# Mutating a minibinder against a Cohaesibacter Tat pathway signal sequence domain protein

The target was a Tat pathway signal sequence domain protein from Cohaesibacter, possibly just one domain of it.

Target sequence: MRTLIFSTVVSCLTLIQPALAQQGGSLDLELNNSVQHDGVCRLSFMVRNGLTVPVKDVGLEVVLLNKDGLAQDFMMLRTGELIKGKRRVRQFDLPDVSCGDIGEILINDVADCQGEGLSPANCLAVLSASSRTSIKLGL

Starting binder: GKYELVEEEYEFYKDNGKIRYVNAEFTLRDKEDGELLEIDVAYMPQGSDLSEDEVIDYIRELVRDNYDVD

Co-folded model of the target and the binder:
Amino acid sequence: MRTLIFSTVVSCLTLIQPALAQQGGSLDLELNNSVQHDGVCRLSFMVRNGLTVPVKDVGLEVVLLNKDGLAQDFMMLRTGELIKGKRRVRQFDLPDVSCGDIGEILINDVADCQGEGLSPANCLAVLSASSRTSIKLGL
Amino acid sequence: GKYELVEEEYEFYKDNGKIRYVNAEFTLRDKEDGELLEIDVAYMPQGSDLSEDEVIDYIRELVRDNYDVD
């Protein structure tokens, strides 16, 4: 008589977490450079797909804020295709814009996020923004 | 010029029938070695009631001038 074998708790149970819930990945956006060419402000963004799936496109609605923090204009930035784990530079020419007048580029919304299992909401949740320039890039 | 224009695409964003901003994408080919260059343009036509054709003409001229396109 008398069996108190402690159940080995089978902690087989770090259950399979959904890949996005473990959050090993991010979409990384860095304002890498700004260069004035006459009446055109040329912005270079470094974009990295740190997710586990390819991204066919991300559409970012952004707002240009001047150096007083006042919203000036909206524009759309699209990344195009981002292969898993790859970095890519995307360059945008902004006619009739002086780079020196921009204080911050605010990512106002993820308007579109195309790829298997991707949505604007879950892409926004993993979006990371930074800048190497005097122009801030904000979320 | 150094480049030839291979492709151009435009996406217009409107509010109350007026153009608020435009995205354009150009593919240029270097005439010497065939290398492709992709150009994105984000244009905000401030205070103007331009037609789509007028905006396209402006952006195309700007790219032609800035990139030495035929």
């Amino acid at each position: 008589m008398r069996t108190l074998i402690f159940s080995t708790v089978v902690s087989c149970l770090t259950l399979i977490q959904p890949a996005l819930a473990q959050q090993g990945g991010s979409l990384d956006l860095e304002l890498n450079n700004s260069v004035q060419h006459d009446g055109v402000c040329r912005l270079s963004f470094m974009v990295r797909n740190g997710l586990t799936v390819p991204v066919k496109d991300v559409g970012l609605e952004v707002v240009l804020l001047n150096k007083d923090g006042l919203a000036q204009d909206f524009m759309m930035l699209r990344t195009g295709e981002l292969i898993k784990g790859k970095r890519r530079v995307r360059q945008f020419d902004l006619p009739d814009v002086s780079c020196g007048d921009i204080g911050e580029i605010l990512i106002n919304d993820v308007a579109d996020c195309q790829g298997e299992g991707l949505s604007p909401a879950n892409c926004l949740a993993v979006l990371s923004a930074s800048s190497r320039t005097s122009i801030k890039l904000g979320l | 010029g150094k480049y030839e224009l291979v492709e151009e695409e435009y996406e217009f964003y409107k509010d109350n029938g007026k153009i608020r901003y435009v995205n354009a994408e150009f593919t240029l080919r270097d005439k010497e070695d065939g290398e492709l260059l992709e150009i994105d343009v984000a244009y905000m036509p401030q205070g103007s009631d331009l037609s789509e054709d007028e905006v396209i003409d402006y952006i195309r001229e700007l790219v032609r001038d800035n990139y030495d396109v035929d």

All structures and effects on binding described here were computed predictions, not measurements.

## Mutant 1: D40Q/A42V

D40Q/A42V improved predicted binding over the starting design and became the reference. In the binder's third strand, Asp40 had formed a salt bridge with target Arg90. Gln40 instead hydrogen-bonded to the backbone of target Arg78 and added backbone pairing with target Gln91, while binder Glu38 took over the salt bridge. Val42 kept alanine's contact with target Met75 and also reached Leu94. Longer strand pairing and fuller hydrophobic packing may both have helped.

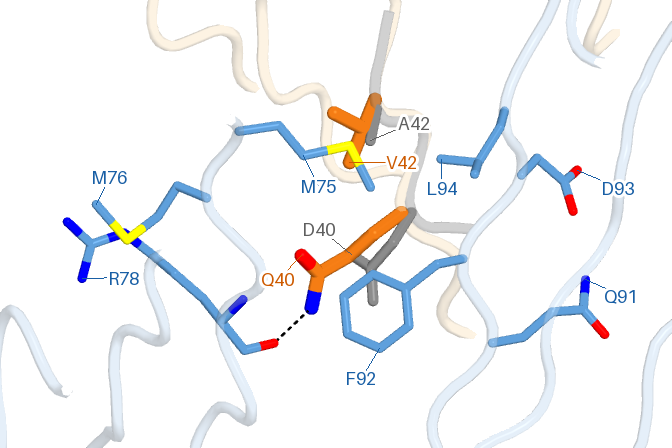
D40Q/A42V, with old side chains gray, new ones orange, and target residues including Met75, Arg78, Gln91 and Leu94 blue. The close-ups each come from a single predicted structure, whose polar contacts are dashed; the text goes by what most predictions agree on, which may be fewer bonds.

## Mutant 2: N23S/V42I/Y43A/N66A

Predicted binding was reduced by N23S/V42I/Y43A/N66A, and the mutant could not be placed reliably. In the reference, binder Asn23 hydrogen-bonded to the backbone of target Met76, while binder Val42 and Tyr43 covered target Met75, Leu94 and Pro95. Binder Asn66 was peripheral. Shortening or reshaping these side chains may have loosened the fit, but no single mutation could be blamed.

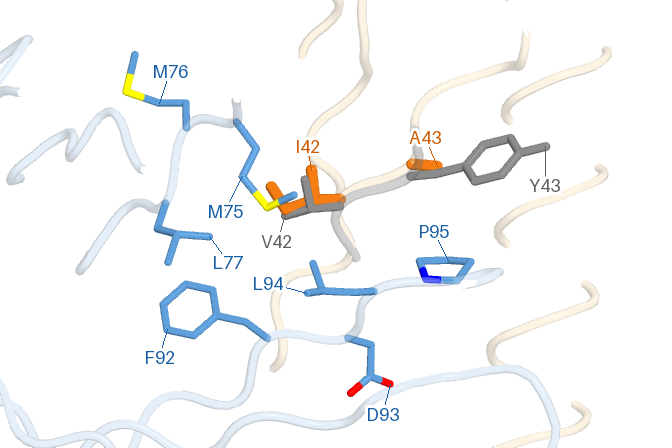
V42I/Y43A near target Met75, Leu94 and Pro95.

## Mutant 3: V42A/Y67F

V42A/Y67F greatly reduced predicted binding, leaving no trustworthy model of the complex. Alanine removed the bulk with which binder Val42 had reached target Leu94. In the binder's helix, Tyr67 had hydrogen-bonded to target Arg42, Gln91 and Asp93, and phenylalanine lacks the hydroxyl for such bonds. Either loss could have mattered.

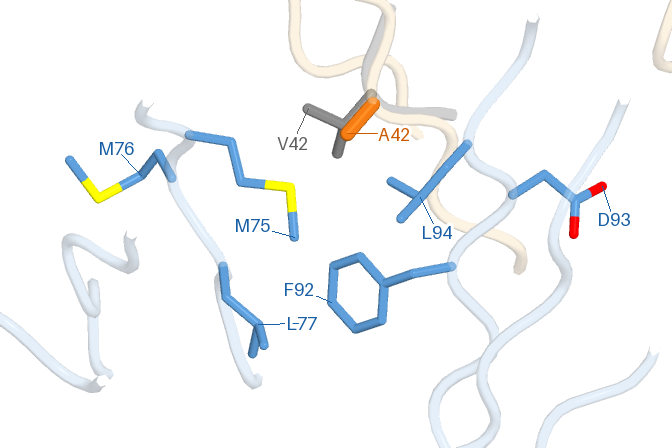
V42A beside target Met75, Asp93 and Leu94.

## Mutant 4: E11T/Y43N

With E11T/Y43N, predicted binding was reduced. In the binder's first strand, Glu11's salt bridge to target Arg78 became a hydrogen bond from Thr11. Binder Asn43 contacted target Met75, Leu94 and the Pro95 backbone, whereas tyrosine had rested against that proline. Binder Met44 also lost target Met75. The new contacts, including some elsewhere, apparently did not repay these losses.

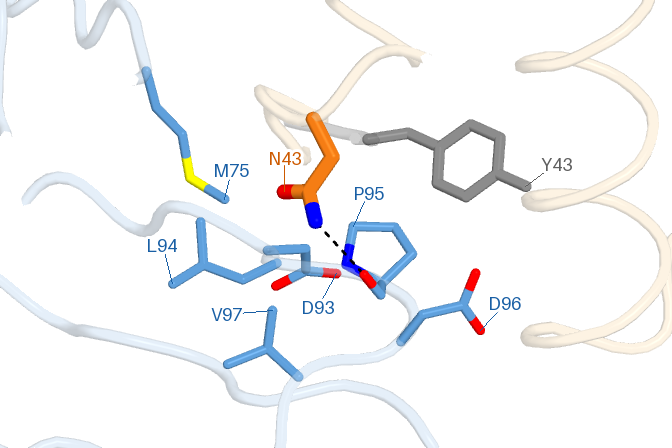
Y43N near target Met75, Leu94 and Pro95.

## Mutant 5: Y58W/Y67L

The helix mutations Y58W/Y67L sharply reduced predicted binding, and the binder's placement became uncertain. Binder Tyr58 had hydrogen-bonded to target Asp96, and binder Tyr67 to target Arg42, Gln91 and Asp93. Leucine's side chain cannot form such bonds, and tryptophan holds its donor in a different position, so lost polar contacts were a plausible cause.

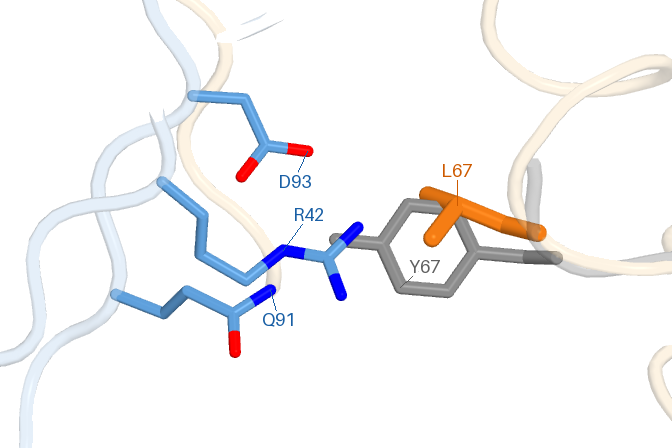
Y67L near target Arg42, Gln91 and Asp93, with the mutant laid onto the reference's pose.

## Mutant 6: M44R

M44R improved predicted binding and was carried forward. Met44, in a binder loop, had touched target Met75. Arginine preserved that contact while adding a salt bridge to target Asp73 and a hydrogen bond to the backbone of target Phe74. Its long aliphatic stem and charged tip seemed to suit a spot where nonpolar surface borders an acid.

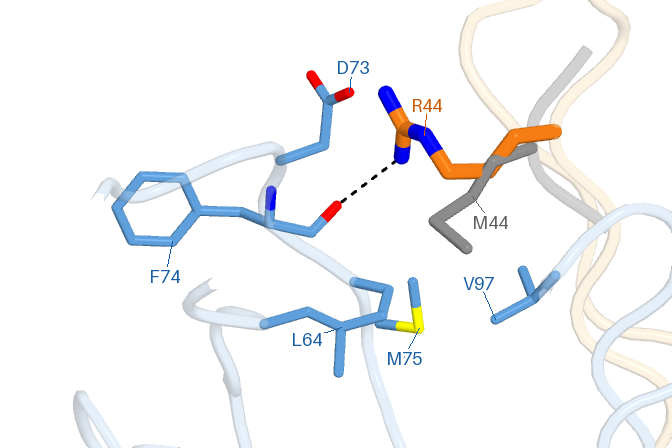
M44R beside target Asp73, Phe74 and Met75.

## Mutant 7: Q40L

Predicted binding was greatly reduced by Q40L alone, and no dependable binding mode emerged. Leucine is similar in size to binder Gln40 but lacks its amide. Losing the hydrogen bond to the backbone of target Arg78 may have unsettled the neighboring strand pairing.

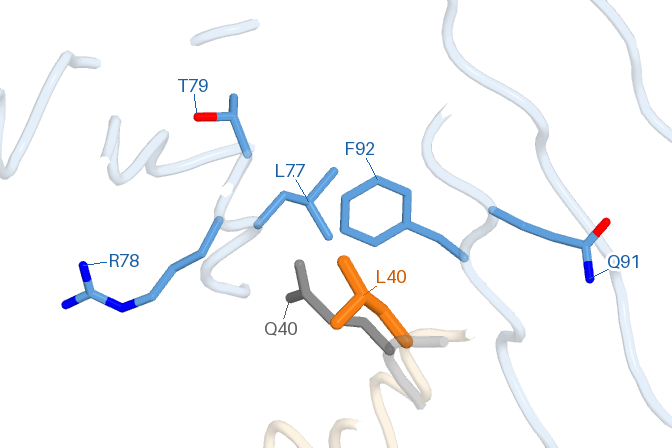
Q40L near target Arg78, Gln91 and Phe92.

## Mutant 8: Y21S

Y21S gave improved predicted binding and joined the reference. Tyr21, in the binder's second strand, had lain against target Met75 and Met76, whereas serine made no consistent contact with the target. The contacts did not explain this gain.

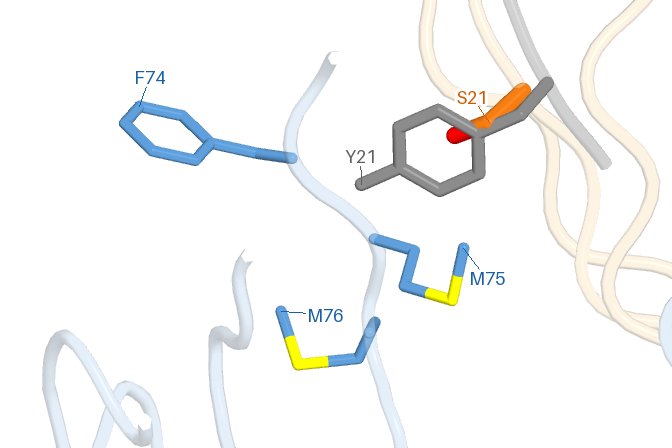
Y21S near target Phe74, Met75 and Met76.

## Mutant 9: E38A/Y43E/R44E/N66Q

E38A/Y43E/R44E/N66Q strongly reduced predicted binding and left the complex poorly defined. Binder Glu38 had formed salt bridges with target Arg88 and Arg90, which alanine cannot do. The mutant also lost the binder Tyr43 ring over target Pro95 and introduced an acid where binder Arg44 had met target Asp73, possibly causing repulsion. These effects could not be separated from each other or from N66Q.

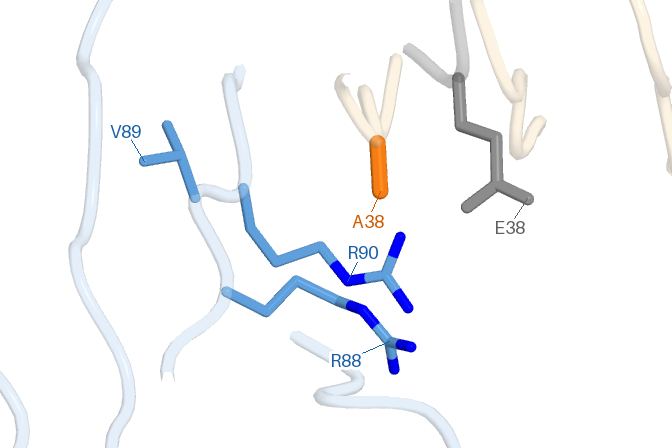
E38A near target Arg88 and Arg90.

## Mutant 10: N66F

On its own, N66F reduced predicted binding. Asn66 in the binder's helix had only grazed target Val40, while phenylalanine settled against both His37 and Val40. However, binder Gln40 lost its backbone bond to target Gln91, and binder Leu62 and Tyr67 lost packing against target Val40 and Arg42, respectively. The larger ring may have gained its contacts at its neighbors' expense.

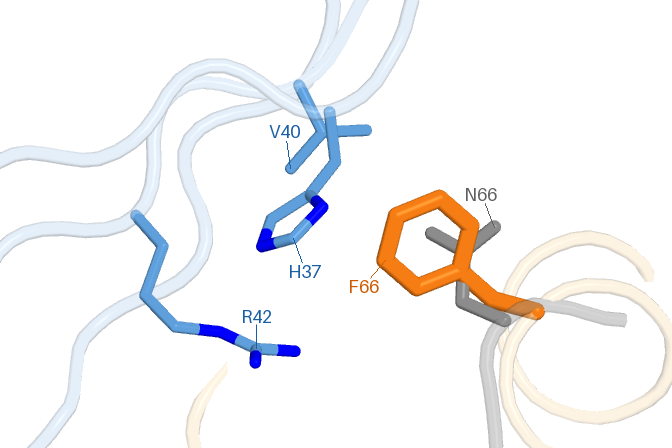
N66F beside target His37, Val40 and Arg42.

## Mutant 11: D15K/Q40L

Predicted binding was much reduced with D15K/Q40L, and the binder had no reliable placement. Asp15, in its first strand, had made no lasting contact with the target. Since Q40L alone had a similar effect, losing the amide was the simplest explanation, and the charge reversal did not rescue it.

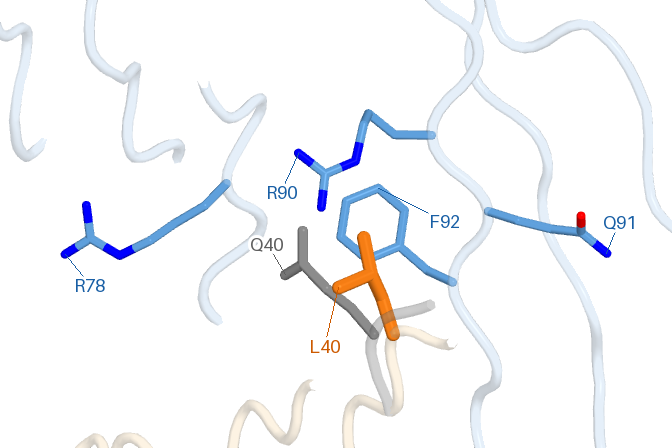
Q40L near target Arg78, Arg90, Gln91 and Phe92.

## Mutant 12: Y67A

The single mutation Y67A greatly reduced predicted binding. Binder Tyr67 had hydrogen-bonded to target Arg42, Gln91 and Asp93, but alanine maintained no contact. This isolated the tyrosine's importance, probably because its ring delivers a hydroxyl that can both donate and accept hydrogen bonds in a patch of mixed charge.

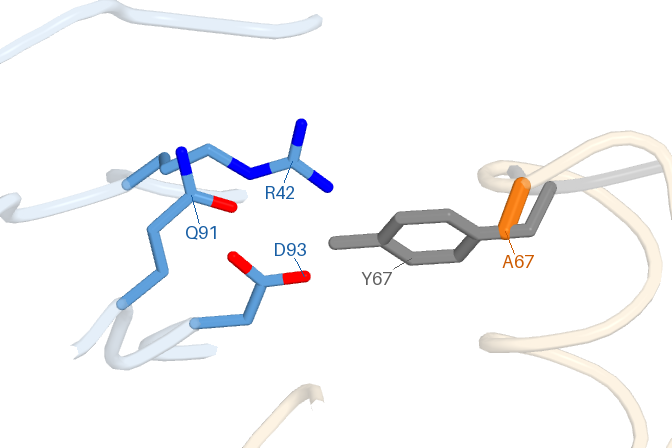
Y67A near target Arg42, Gln91 and Asp93.

## Mutant 13: Q40L/L62F

Q40L/L62F left predicted binding sharply reduced. Binder Leu40 lay against target Arg90, Gln91 and Phe92 and still paired with Asp93, but glutamine's bonds to the target's Arg78 and Gln91 backbones were gone. In the binder's helix, Phe62 added contact with target Asp93, while Tyr67 lost some of its interactions. Extra packing seemed a poor substitute for hydrogen bonding at position 40.

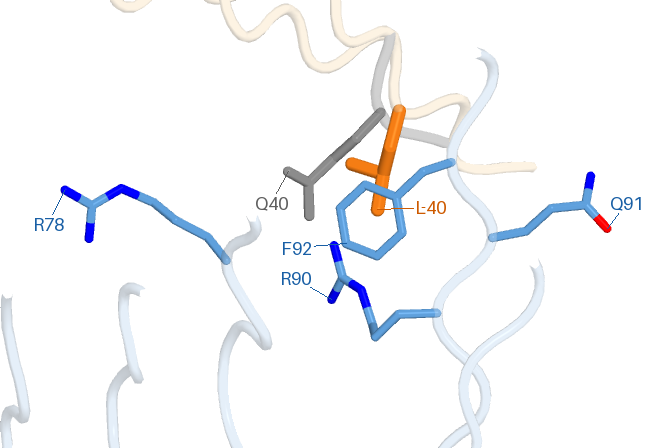
Q40L beside target Arg78, Arg90, Gln91 and Phe92.

## Mutant 14: Y13F/Q40N/L62F/N66F

Together, Y13F/Q40N/L62F/N66F improved predicted binding, and all were kept. Binder Asn40 retained an amide, hydrogen-bonding to target Arg90 and the Gln91 backbone instead of Arg78. Binder Phe13 still touched target Met76, binder Phe62 still met target Val40 and Pro95, and binder Phe66 reached target His37 and Val40. Binder Val42 also gained target Phe92.

N66F had been unfavorable alone, so either its surroundings now suited it or the other mutations outweighed its cost.

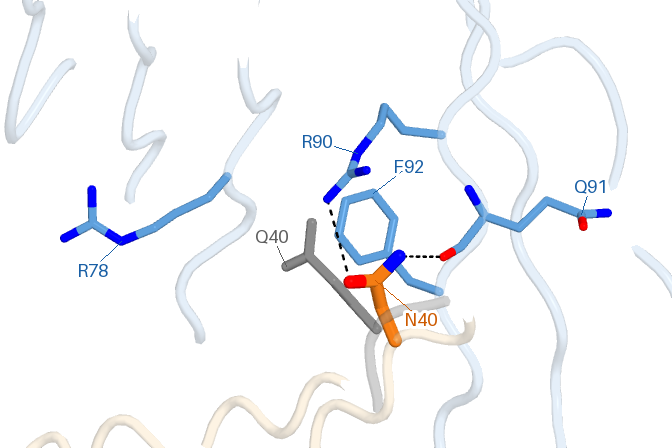
Q40N beside target Arg78, Arg90, Gln91 and Phe92.

## Mutant 15: R44M/F62Y

Predicted binding improved with R44M/F62Y, which became the reference. Binder Met44 gave up the salt bridge to target Asp73 but nestled among target Leu64, Asp73, Met75 and Leu94. Binder Tyr62 kept the ring's packing and added a hydrogen bond to target Asp93. Elsewhere, binder Arg20 gained a salt bridge with target Glu61.

Arginine had earlier beaten methionine at position 44, so the gain could have come from Tyr62 or from a better methionine fit in this background.

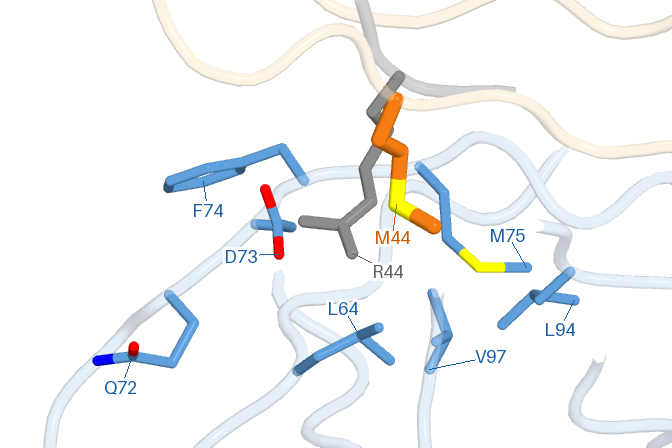
R44M among target Leu64, Asp73, Met75 and Leu94.

## Mutant 16: E11D/Q46V/Y62L/Y67L

E11D/Q46V/Y62L/Y67L reduced predicted binding by a wide margin. Binder Asp11 preserved the salt bridge to target Arg78, and loop position 46 stayed marginal. The larger changes were in the binder's helix, where Leu62 held only target Pro95 and Leu67 merely brushed target Arg42. Losing the tyrosines' hydrogen bonds to target Arg42 and Asp93 was the likeliest cause.

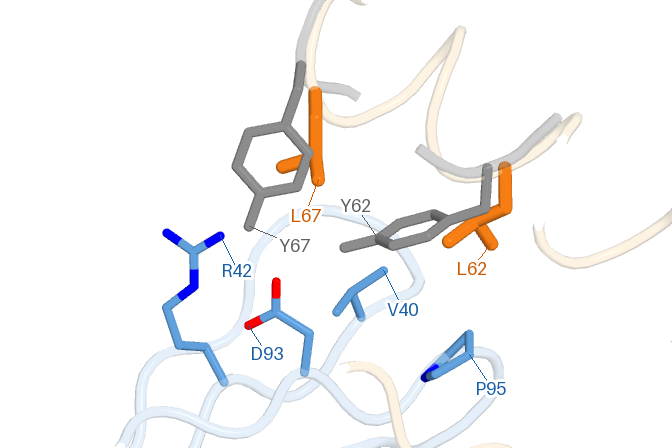
Y62L/Y67L near target Val40, Arg42, Asp93 and Pro95.

## The final design and what the predictions favored

Mutant 15 was the best overall, with greatly improved predicted binding over the start. It carried Y13F/Y21S/D40N/A42V/L62Y/N66F.

Final binder: GKYELVEEEYEFFKDNGKIRSVNAEFTLRDKEDGELLEINVVYMPQGSDLSEDEVIDYIREYVRDFYDVD

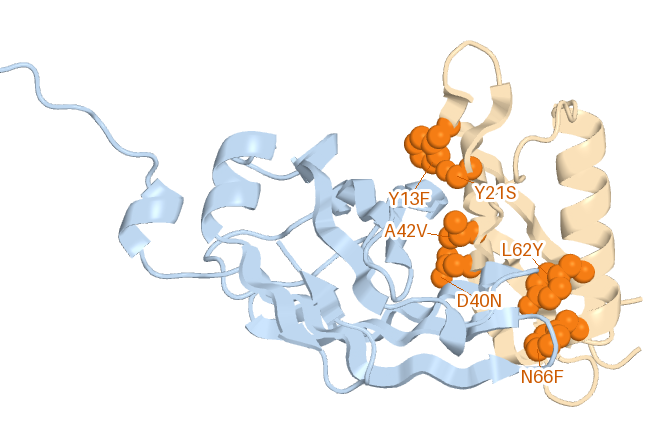
The final complex, with the target pale blue, the binder pale orange, and side chains that differ from the start as orange spheres.

The predictions favored a binder strand paired with the target backbone at Asp93, carrying an amide (Asn or Gln) at position 40 and a compact hydrophobic valine at 42 against target Met75, Phe92 and Leu94. On the binder's helix, they favored Tyr67 for hydrogen bonds to target Arg42 and Asp93. Binder Tyr62 joined that network while covering target Val40 and Pro95, although it was never tested alone.

Around this core, the best design kept an acid at binder position 11 facing target Arg78, an aromatic ring at 13 against target Met76, and a tyrosine at 58 bonded to target Asp96. Binder position 44 accepted a long Arg or Met depending on context, and 21 did better with serine than tyrosine.

The clearest things to avoid were leucine at binder position 40 and replacing Tyr67, since every mutant with either change had greatly reduced predicted binding.